# Side-chain replacements in a minibinder against a TraJ-related protein

The surface covered by the binder was a largely helical face of the protein annotated as "Related to TraJ protein" from Desulfotalea psychrophila. Nonpolar side chains lay among acidic and basic ones on this face, and the 65-residue minibinder met it mainly through its first and third helices.

Target sequence: MVGKKVVRNRTLKAHVTLQEYELIVKKVDYTGLTQSEFIRRALLGKRIDSMEGRQSFLDLLKVNGDLGRLGGLFKFSLSGNSPTNFDPIELRRILKEIESTQKKLIPIINKMKDSLR

Starting binder sequence: DSELRKIIRKLFKILIDIAKGGSPKDLIPVVKKLAKKVEKKVSDPEVKKWILKIFKIAIKMAKKQ

Predicted structure:
């Protein structure tokens, strides 16, 4: 069902220097939140995720999954279940490149996940 | 075969550089050129599909830097 209407009818103000203003605006832009939403989350101790960081994390997860899919296709072909026109030696070498890349991506993905908390 | 492996290796190196937070905008034309080579060289539609999906994400990530 539709959620209840939230009423926000109080305002808080603070004077800031020009340098402080520019820094805050850049931080707001980086998150992709409205300025009001950013301020509320920062002051209420709520989690503020970087939109760019969250999107990069999701993109890396997708890349790692797509690499797994491609690796699966190559493993299936090497088993003789769906023959391809690829040379089996080159196919094994490409599979090793895929697996090596996944091993390098996993710790990066985990570090990125931890930094989003 | 040998050329495809070289293309994949170069793409994967670029992916790792992007993932580590490098400055990859200069690499977008390189990634696009490699994607065109895959479109020409790979006839297997499933292999082509998944490789090109990876290229698309690499370009997306490079543009976000």
């Amino acid at each position: 069902m539709v959620g209840k209407k939230v009423v926000r009818n109080r305002t808080l103000k603070a004077h800031v220097t020009l340098q402080e203003y520019e820094l805050i605006v850049k931080k707001v832009d980086y998150t992709g939140l409205t300025q009001s939403e950013f301020i509320r989350r920062a002051l209420l101790g709520k989690r503020i995720d970087s939109m760019e960081g969250r999107q990069s994390f999701l993109d890396l997860l997708k890349v790692n999954g797509d690499l797994g899919r491609l690796g699966g296709l190559f493993k299936f072909s090497l088993s003789g279940n769906s023959p391809t026109n690829f040379d089996p030696i080159e196919l094994r070498r490409i599979l090793k490149e895929i697996e090596s890349t996944q091993k390098k991506l996993i710790p990066i993905i985990n570090k990125m996940k931890d930094s989003l908390r | 075969d040998s050329e495809l492996r070289k293309i994949i290796r170069k793409l994967f190196k670029i992916l790792i550089d992007i993932a580590k937070g490098g400055s990859p905008k200069d690499l977008i034309p390189v990634v696009k050129k490699l994607a065109k080579k895959v479109e020409k060289k790979v006839s297997d539609p499933e292999v082509k599909k998944w490789i090109l999906k990876i290229f698309k994400i690499a370009i997306k990530m490079a543009k976000k830097q």

All structures and effects on binding were computed, and none was measured. Each mutant was made from, and compared with, the best design so far, termed the reference. The starting binder was the first reference.

## R5->H/A19->L

Both replacements lay in binder helix 1. R5 had formed a salt bridge with target E90 and lain against I94 and the similarly charged R93, while A19 had touched target L60 and I108. The mutant ranked far lower and was discarded. It could not be placed reliably on the target. Loss of the salt bridge or crowding by leucine may have contributed, but the two could not be separated.

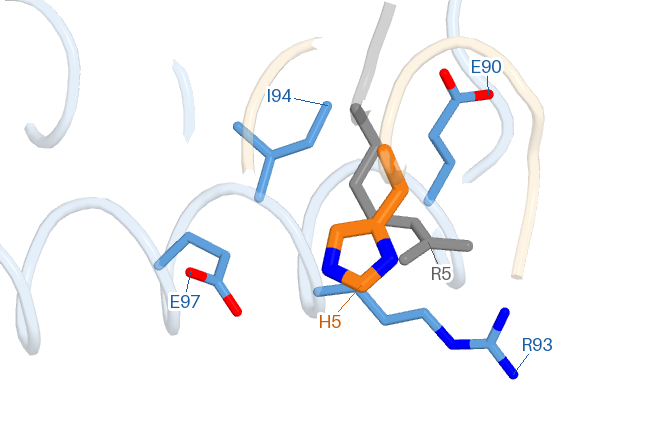
R5->H, with the old side chain in gray, the new one in orange and target E90, R93, I94 and E97 in blue. In every panel, a dashed line is a polar contact in that particular model; a bond that most other predictions lack is treated as absent in the text.

## D17->K/W50->M

D17, in helix 1, had made no persistent contact with the target, whereas W50, in helix 3, had rested on target D66, R69 and L70. The pair was predicted to weaken binding greatly, so the reference stood. M50 met the same three residues and K17 found no steady partner, which left the loss unexplained by the contacts.

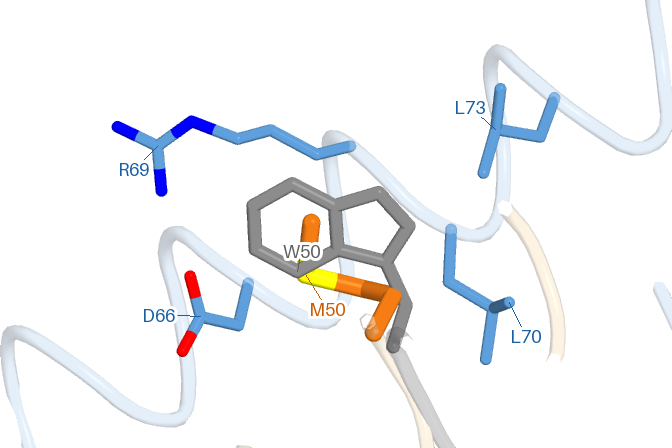
W50->M beside target D66, R69, L70 and L73.

## W50->T

The same tryptophan, lying on target D66, R69 and L70, was next replaced alone. This mutant ranked higher and became the reference. T50 retained all three neighbours, and binder loop residue D44 gained a contact with target T84. The large indole ring was evidently dispensable, and a small, partly polar side chain may have sat more comfortably beside the two charged residues.

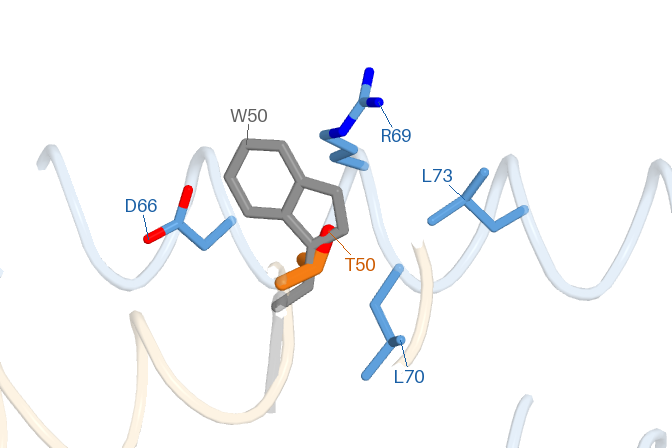
W50->T with target D66, R69, L70 and L73.

## I8->L/A19->M

In helix 1, I8 had contacted target I94, and A19 had faced target L60 and I108. The mutant was expected to be a much weaker binder and was dropped. L8 only grazed target I94 and E97, while M19 added target L105 to its neighbours. Binder R5 gained a salt bridge to target E97, and D44 lost target T84. Looser packing at position 8 or excess bulk at 19 could have outweighed the added contacts.

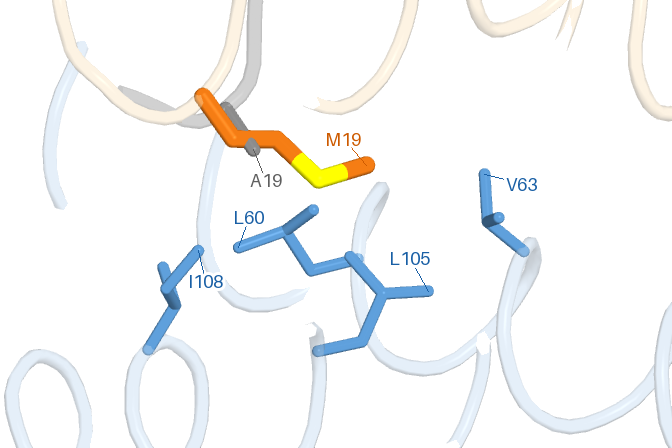
A19->M among target L60, V63, L105 and I108.

## R5->L/I16->N

These helix 1 replacements removed the arginine paired with target E90 and the isoleucine lying against target T101, K104 and L105. The result ranked far worse and was not retained. No dependable binding arrangement emerged. Leucine cannot form a salt bridge and asparagine offers little nonpolar surface, so either change might have been costly.

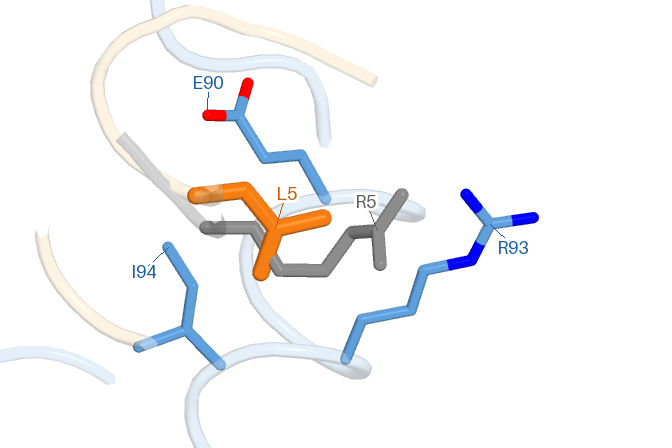
R5->L near target E90, R93 and I94.

## A19->G/D44->E

The methyl group of A19 had touched target L60 and I108, and loop residue D44 had touched target T84. A large weakening of binding was predicted, leaving the reference unchanged. G19 made only faint contact with target L60, I108 and M112, although E44 reached target F86 as well as T84. Glycine gives up both packing and helix stability, a plausible cause that this pair did not isolate.

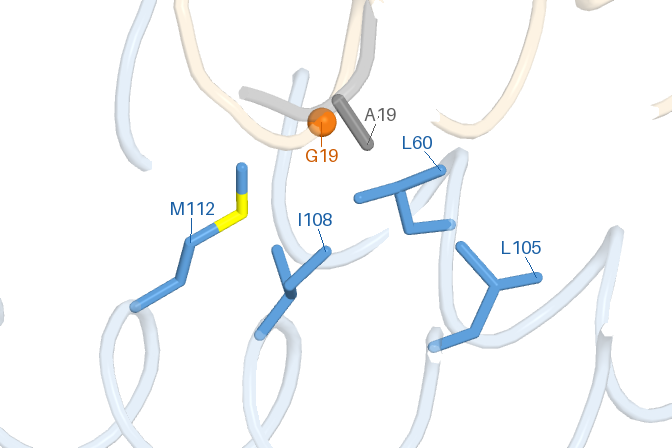
A19->G facing target L60, L105, I108 and M112.

## I8->M/K53->R

I8 had rested on target I94, while K53, in helix 3, had scarcely reached target D66. This combination ranked lower and was set aside. R53 formed a salt bridge with D66, though close to the positive charge of target R69. M8 merely brushed target L70 and I94, and binder D44 lost target T84. A poorer fit at position 8 may have outweighed any benefit from the new charge pair.

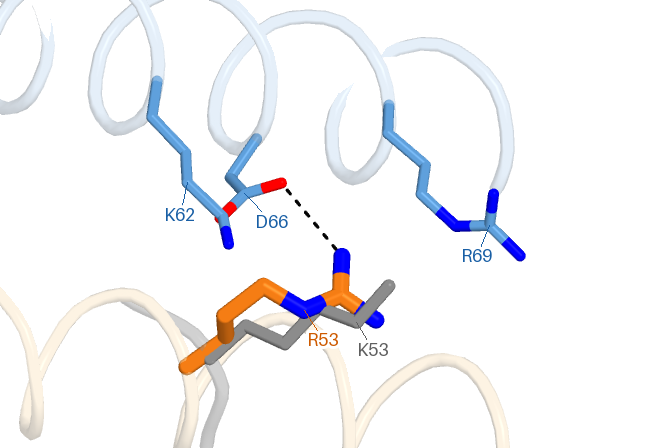
K53->R alongside target K62, D66 and R69.

## K53->R/M61->R

Replacement of K53, with its marginal contact to target D66, was now combined with that of M61, which had lain on target D59 and L60 farther along helix 3. The mutant was expected to be a stronger binder, and both arginines entered the reference. R53 again paired with D66, while R61 formed salt bridges with target E52 and D59 and touched S56. Positive charge probably suited this acidic stretch, although neither replacement was tested alone.

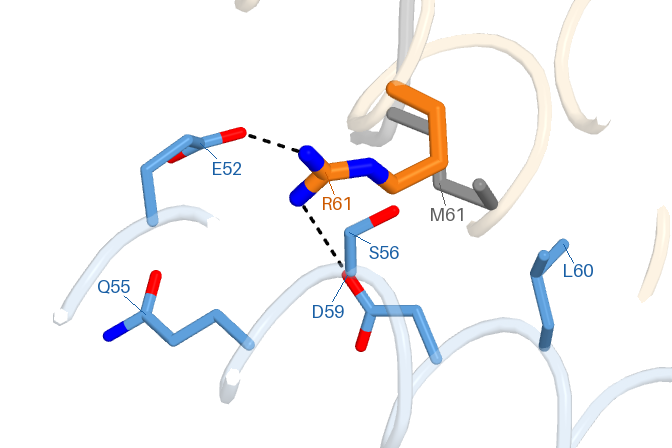
M61->R with target E52, Q55, S56, D59 and L60.

## S2->H/R53->Y

S2, in the binder's opening loop, had only skimmed target E90, and R53 had held its salt bridge to target D66. The mutant ranked worse and was discarded. H2 remained just as peripheral, Y53 hardly met D66, and binder R9 no longer packed against target E97. The missing charge pair at position 53 seemed the likeliest explanation.

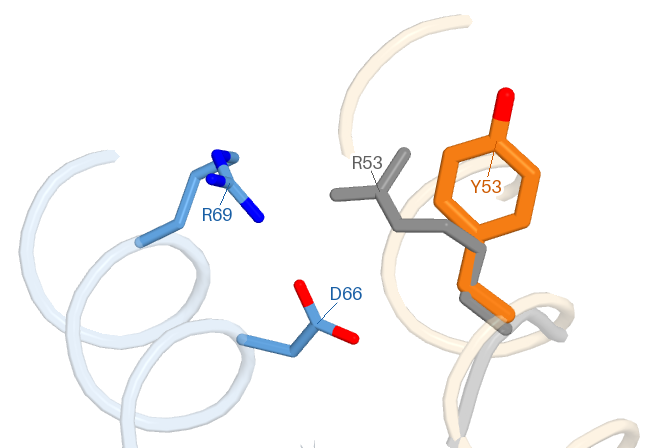
R53->Y beside target D66 and R69.

## R53->Q/I57->F

Along helix 3, R53 had paired with target D66, and I57 had sat against target D59, K62 and V63. Binding was predicted to weaken, and the reference was kept. Q53 lightly touched target K62, D66 and R69, while F57 exchanged target K62 for L60. Binder K60 and R61 lost their packing against target D59, and R61 its bridge to target E52. Both the lost charge and disturbance by the bulky ring may have mattered.

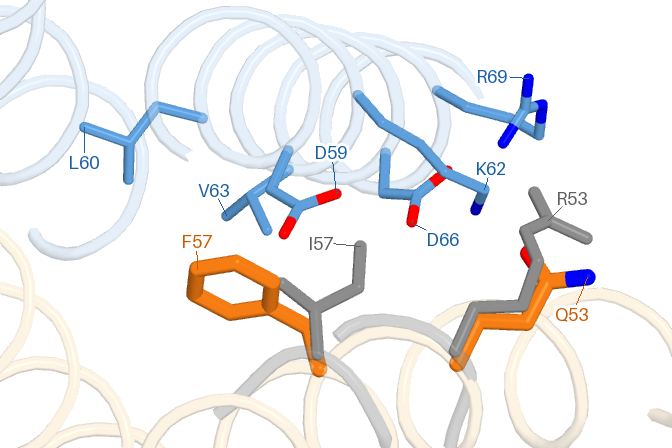
R53->Q/I57->F with target D59, L60, K62, V63, D66 and R69.

## R9->L/I16->L

In helix 1, R9 had lain against target E97 and formed a salt bridge with it, while I16 had contacted target T101, K104 and L105. The mutant ranked better and took over as the reference. Both leucines kept their predecessors' neighbours, although the salt bridge was gone. The contacts did not explain the gain, but leucine's strong preference for helices may have helped.

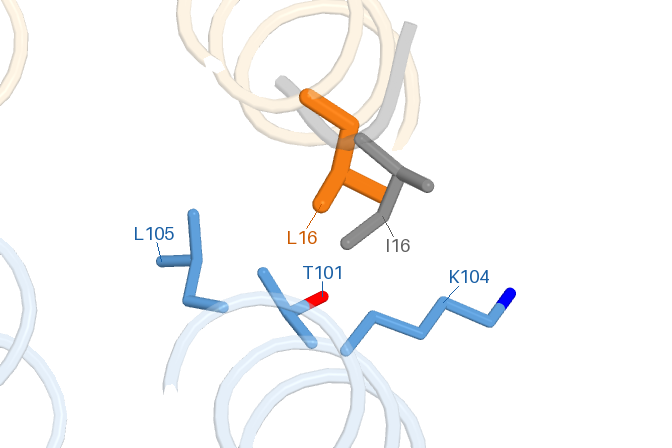
I16->L against target T101, K104 and L105.

## I54->S

This single replacement in helix 3 removed an isoleucine that had pressed against target D66 and L67. The mutant ranked far lower and was rejected. Its position on the target could not be modelled with confidence. Small, polar serine presumably failed to cover L67, suggesting that nonpolar bulk here helped anchor the helix.

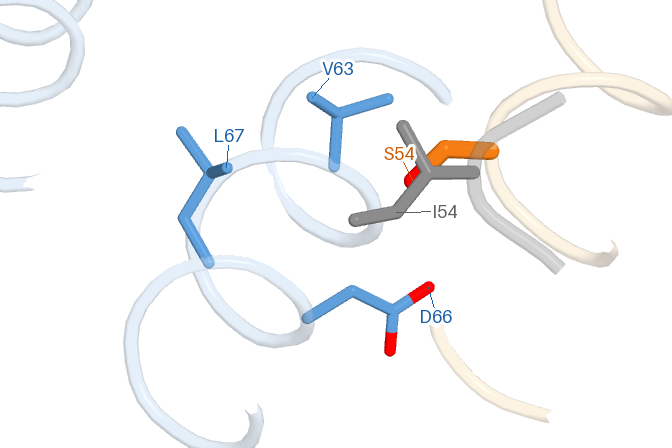
I54->S near target V63, D66 and L67.

## V47->W

In the reference, V47 of helix 3 had touched target L73 and F74. With tryptophan in its place the design ranked about the same, and valine was retained. W47 kept both neighbours and extended to target T84, F86 and L91. The site apparently had room for a large ring, but the wider contact brought no predicted advantage.

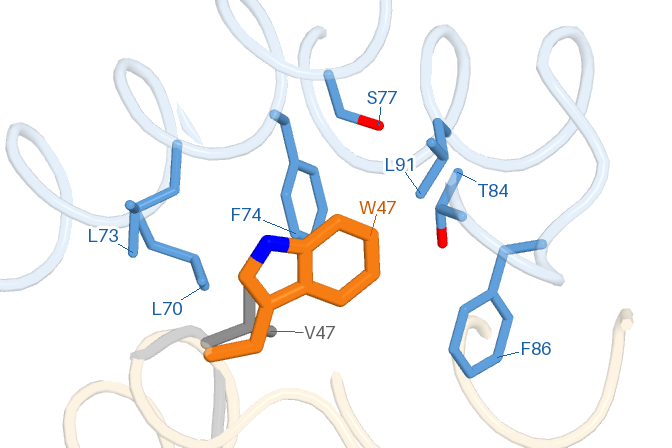
V47->W among target L70, L73, F74, S77, T84, F86 and L91.

## K60->R/K64->R

Near the end of helix 3, K60 had both packed and formed a salt bridge with target D59, and K64 had touched target E52. The double replacement was predicted to weaken binding and was not adopted. R60 kept only the salt bridge, R64 moved to target Q55 and also bridged to D59, and binder R61 gained a hydrogen bond to target S56. Several arginines may have competed for one carboxylate.

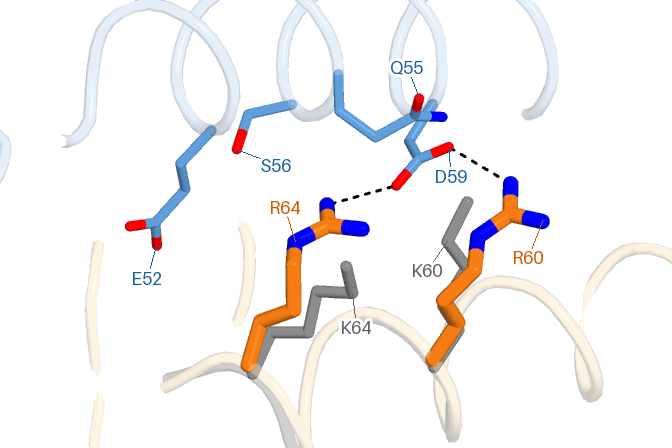
K60->R/K64->R with target E52, Q55, S56 and D59.

## F12->Q

The ring of F12, in helix 1, had spanned target L67, E97, I98 and T101. The glutamine mutant ranked lower, so phenylalanine stayed. Q12 formed hydrogen bonds with T101 and the backbone of E97 but no longer reached L67 or I98. Binder R5 lost its bridge to target E90 and L16 lost target T101, while L4 gained target F74. The hydrogen bonds apparently did not repay the lost nonpolar packing.

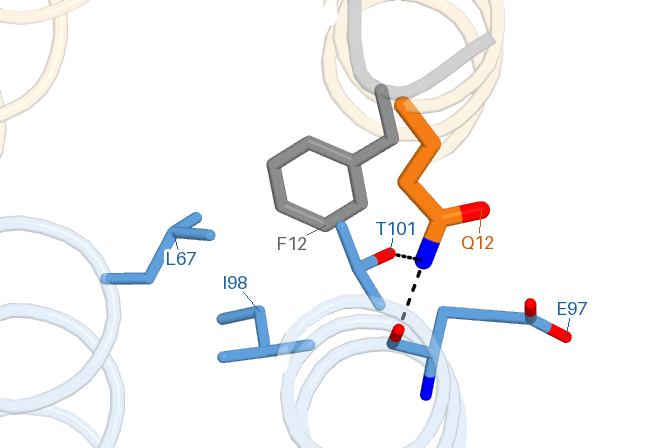
F12->Q facing target L67, E97, I98 and T101.

## I8->V/A58->L

I8 had lain against target I94, whereas A58, in helix 3, had lacked a regular target partner. This mutant was expected to be a weaker binder and was dropped. V8 still met I94 and L58 made no lasting contact, but binder I54 lost target L67. The shorter valine or the larger leucine might have shifted how the helices sat.

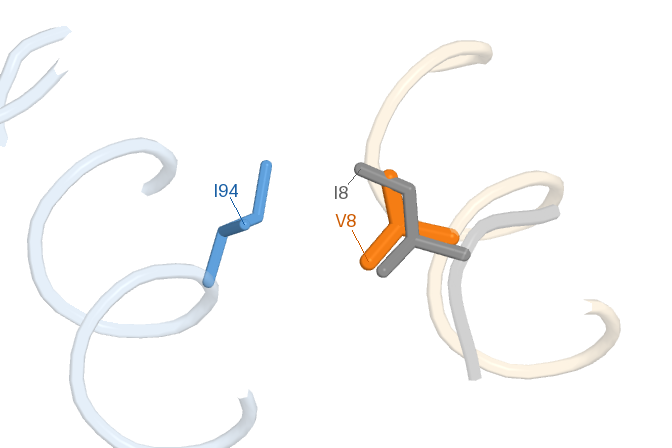
I8->V beside target I94.

## F12->Q/K64->R

Two earlier replacements were combined, removing F12 from its seat on target L67, E97, I98 and T101, and K64 from beside target E52. The mutant ranked far worse, and the reference held. Q12 formed a hydrogen bond with T101, and R64 again met target Q55 and bridged to D59. Elsewhere on the binder, L4, L15 and V47 gained packing contacts while L16, R53 and K60 lost some. The drop exceeded that of F12->Q alone, suggesting that K64->R added a cost in this setting.

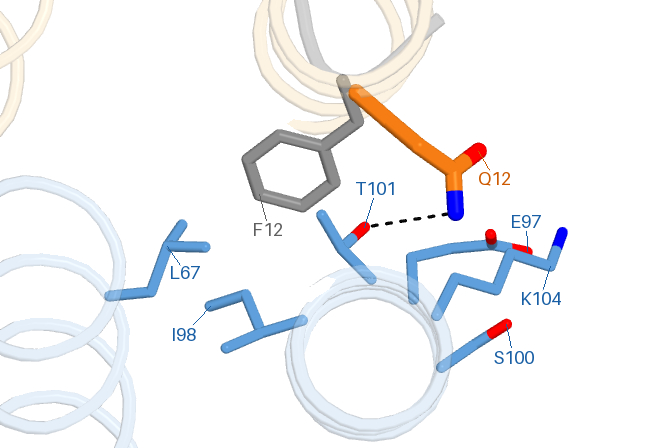
F12->Q with target L67, E97, I98, S100, T101 and K104.

## L9->N/L15->M

These helix 1 leucines had touched target E97 and V63, respectively. Predicted binding was essentially unchanged, and the reference was kept. N9 and M15 each preserved the earlier contact, which suggested some tolerance at both positions.

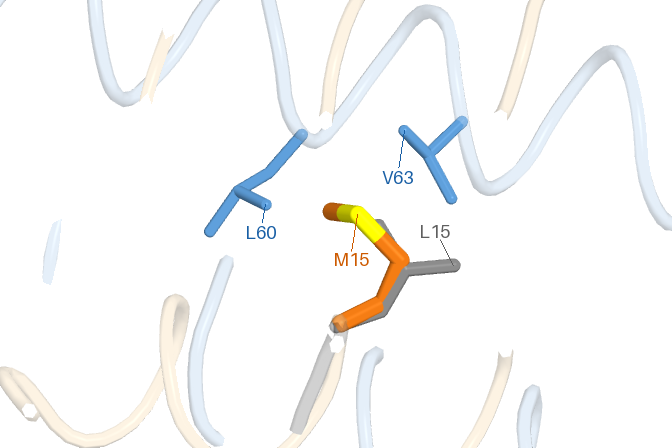
L15->M near target L60 and V63.

## The resulting design

The best design overall was R9->L/I16->L/W50->T/K53->R/M61->R. It ranked far higher than the starting binder, and its interface was predicted with confidence.

Final binder sequence: DSELRKIILKLFKILLDIAKGGSPKDLIPVVKKLAKKVEKKVSDPEVKKTILRIFKIAIKRAKKQ

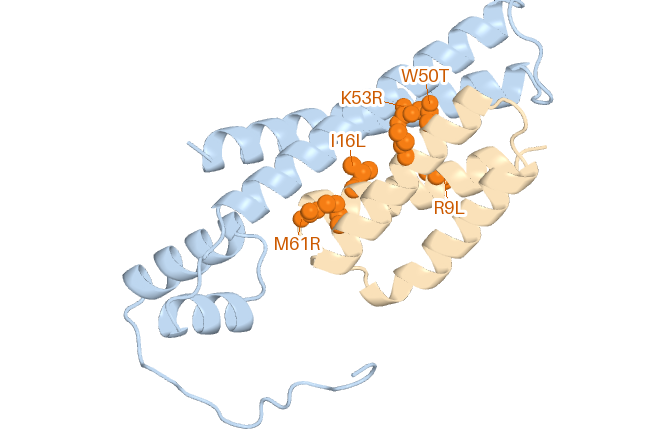
The final complex, with the target in pale blue, the binder in pale orange and side chains that differ from the start as orange spheres.

## What the predictions favored against this target

The predictions favored a nonpolar core built around binder F12, against target L67 and I98, and binder I54, against target D66 and L67. Single polar replacements lowered the ranking at both, sharply so at 54. Paired replacements gave less direct support for isoleucine at binder positions 8 and 57, leucine at 16 and alanine at 19. At position 50, small threonine was preferred to tryptophan, whereas positions 9, 15 and 47 appeared more permissive.

Around this core, the favored designs set basic side chains against the target's acids: binder R5 against E90, R53 against D66, K60 against D59, and R61 against E52 and D59. The changes to avoid, again judging from pairs, were removing arginine at 5 or 53, enlarging or shrinking residue 19, and exchanging the lysines at 60 and 64 for arginine. Additional contacts alone did not reliably strengthen predicted binding, particularly when existing packing was lost.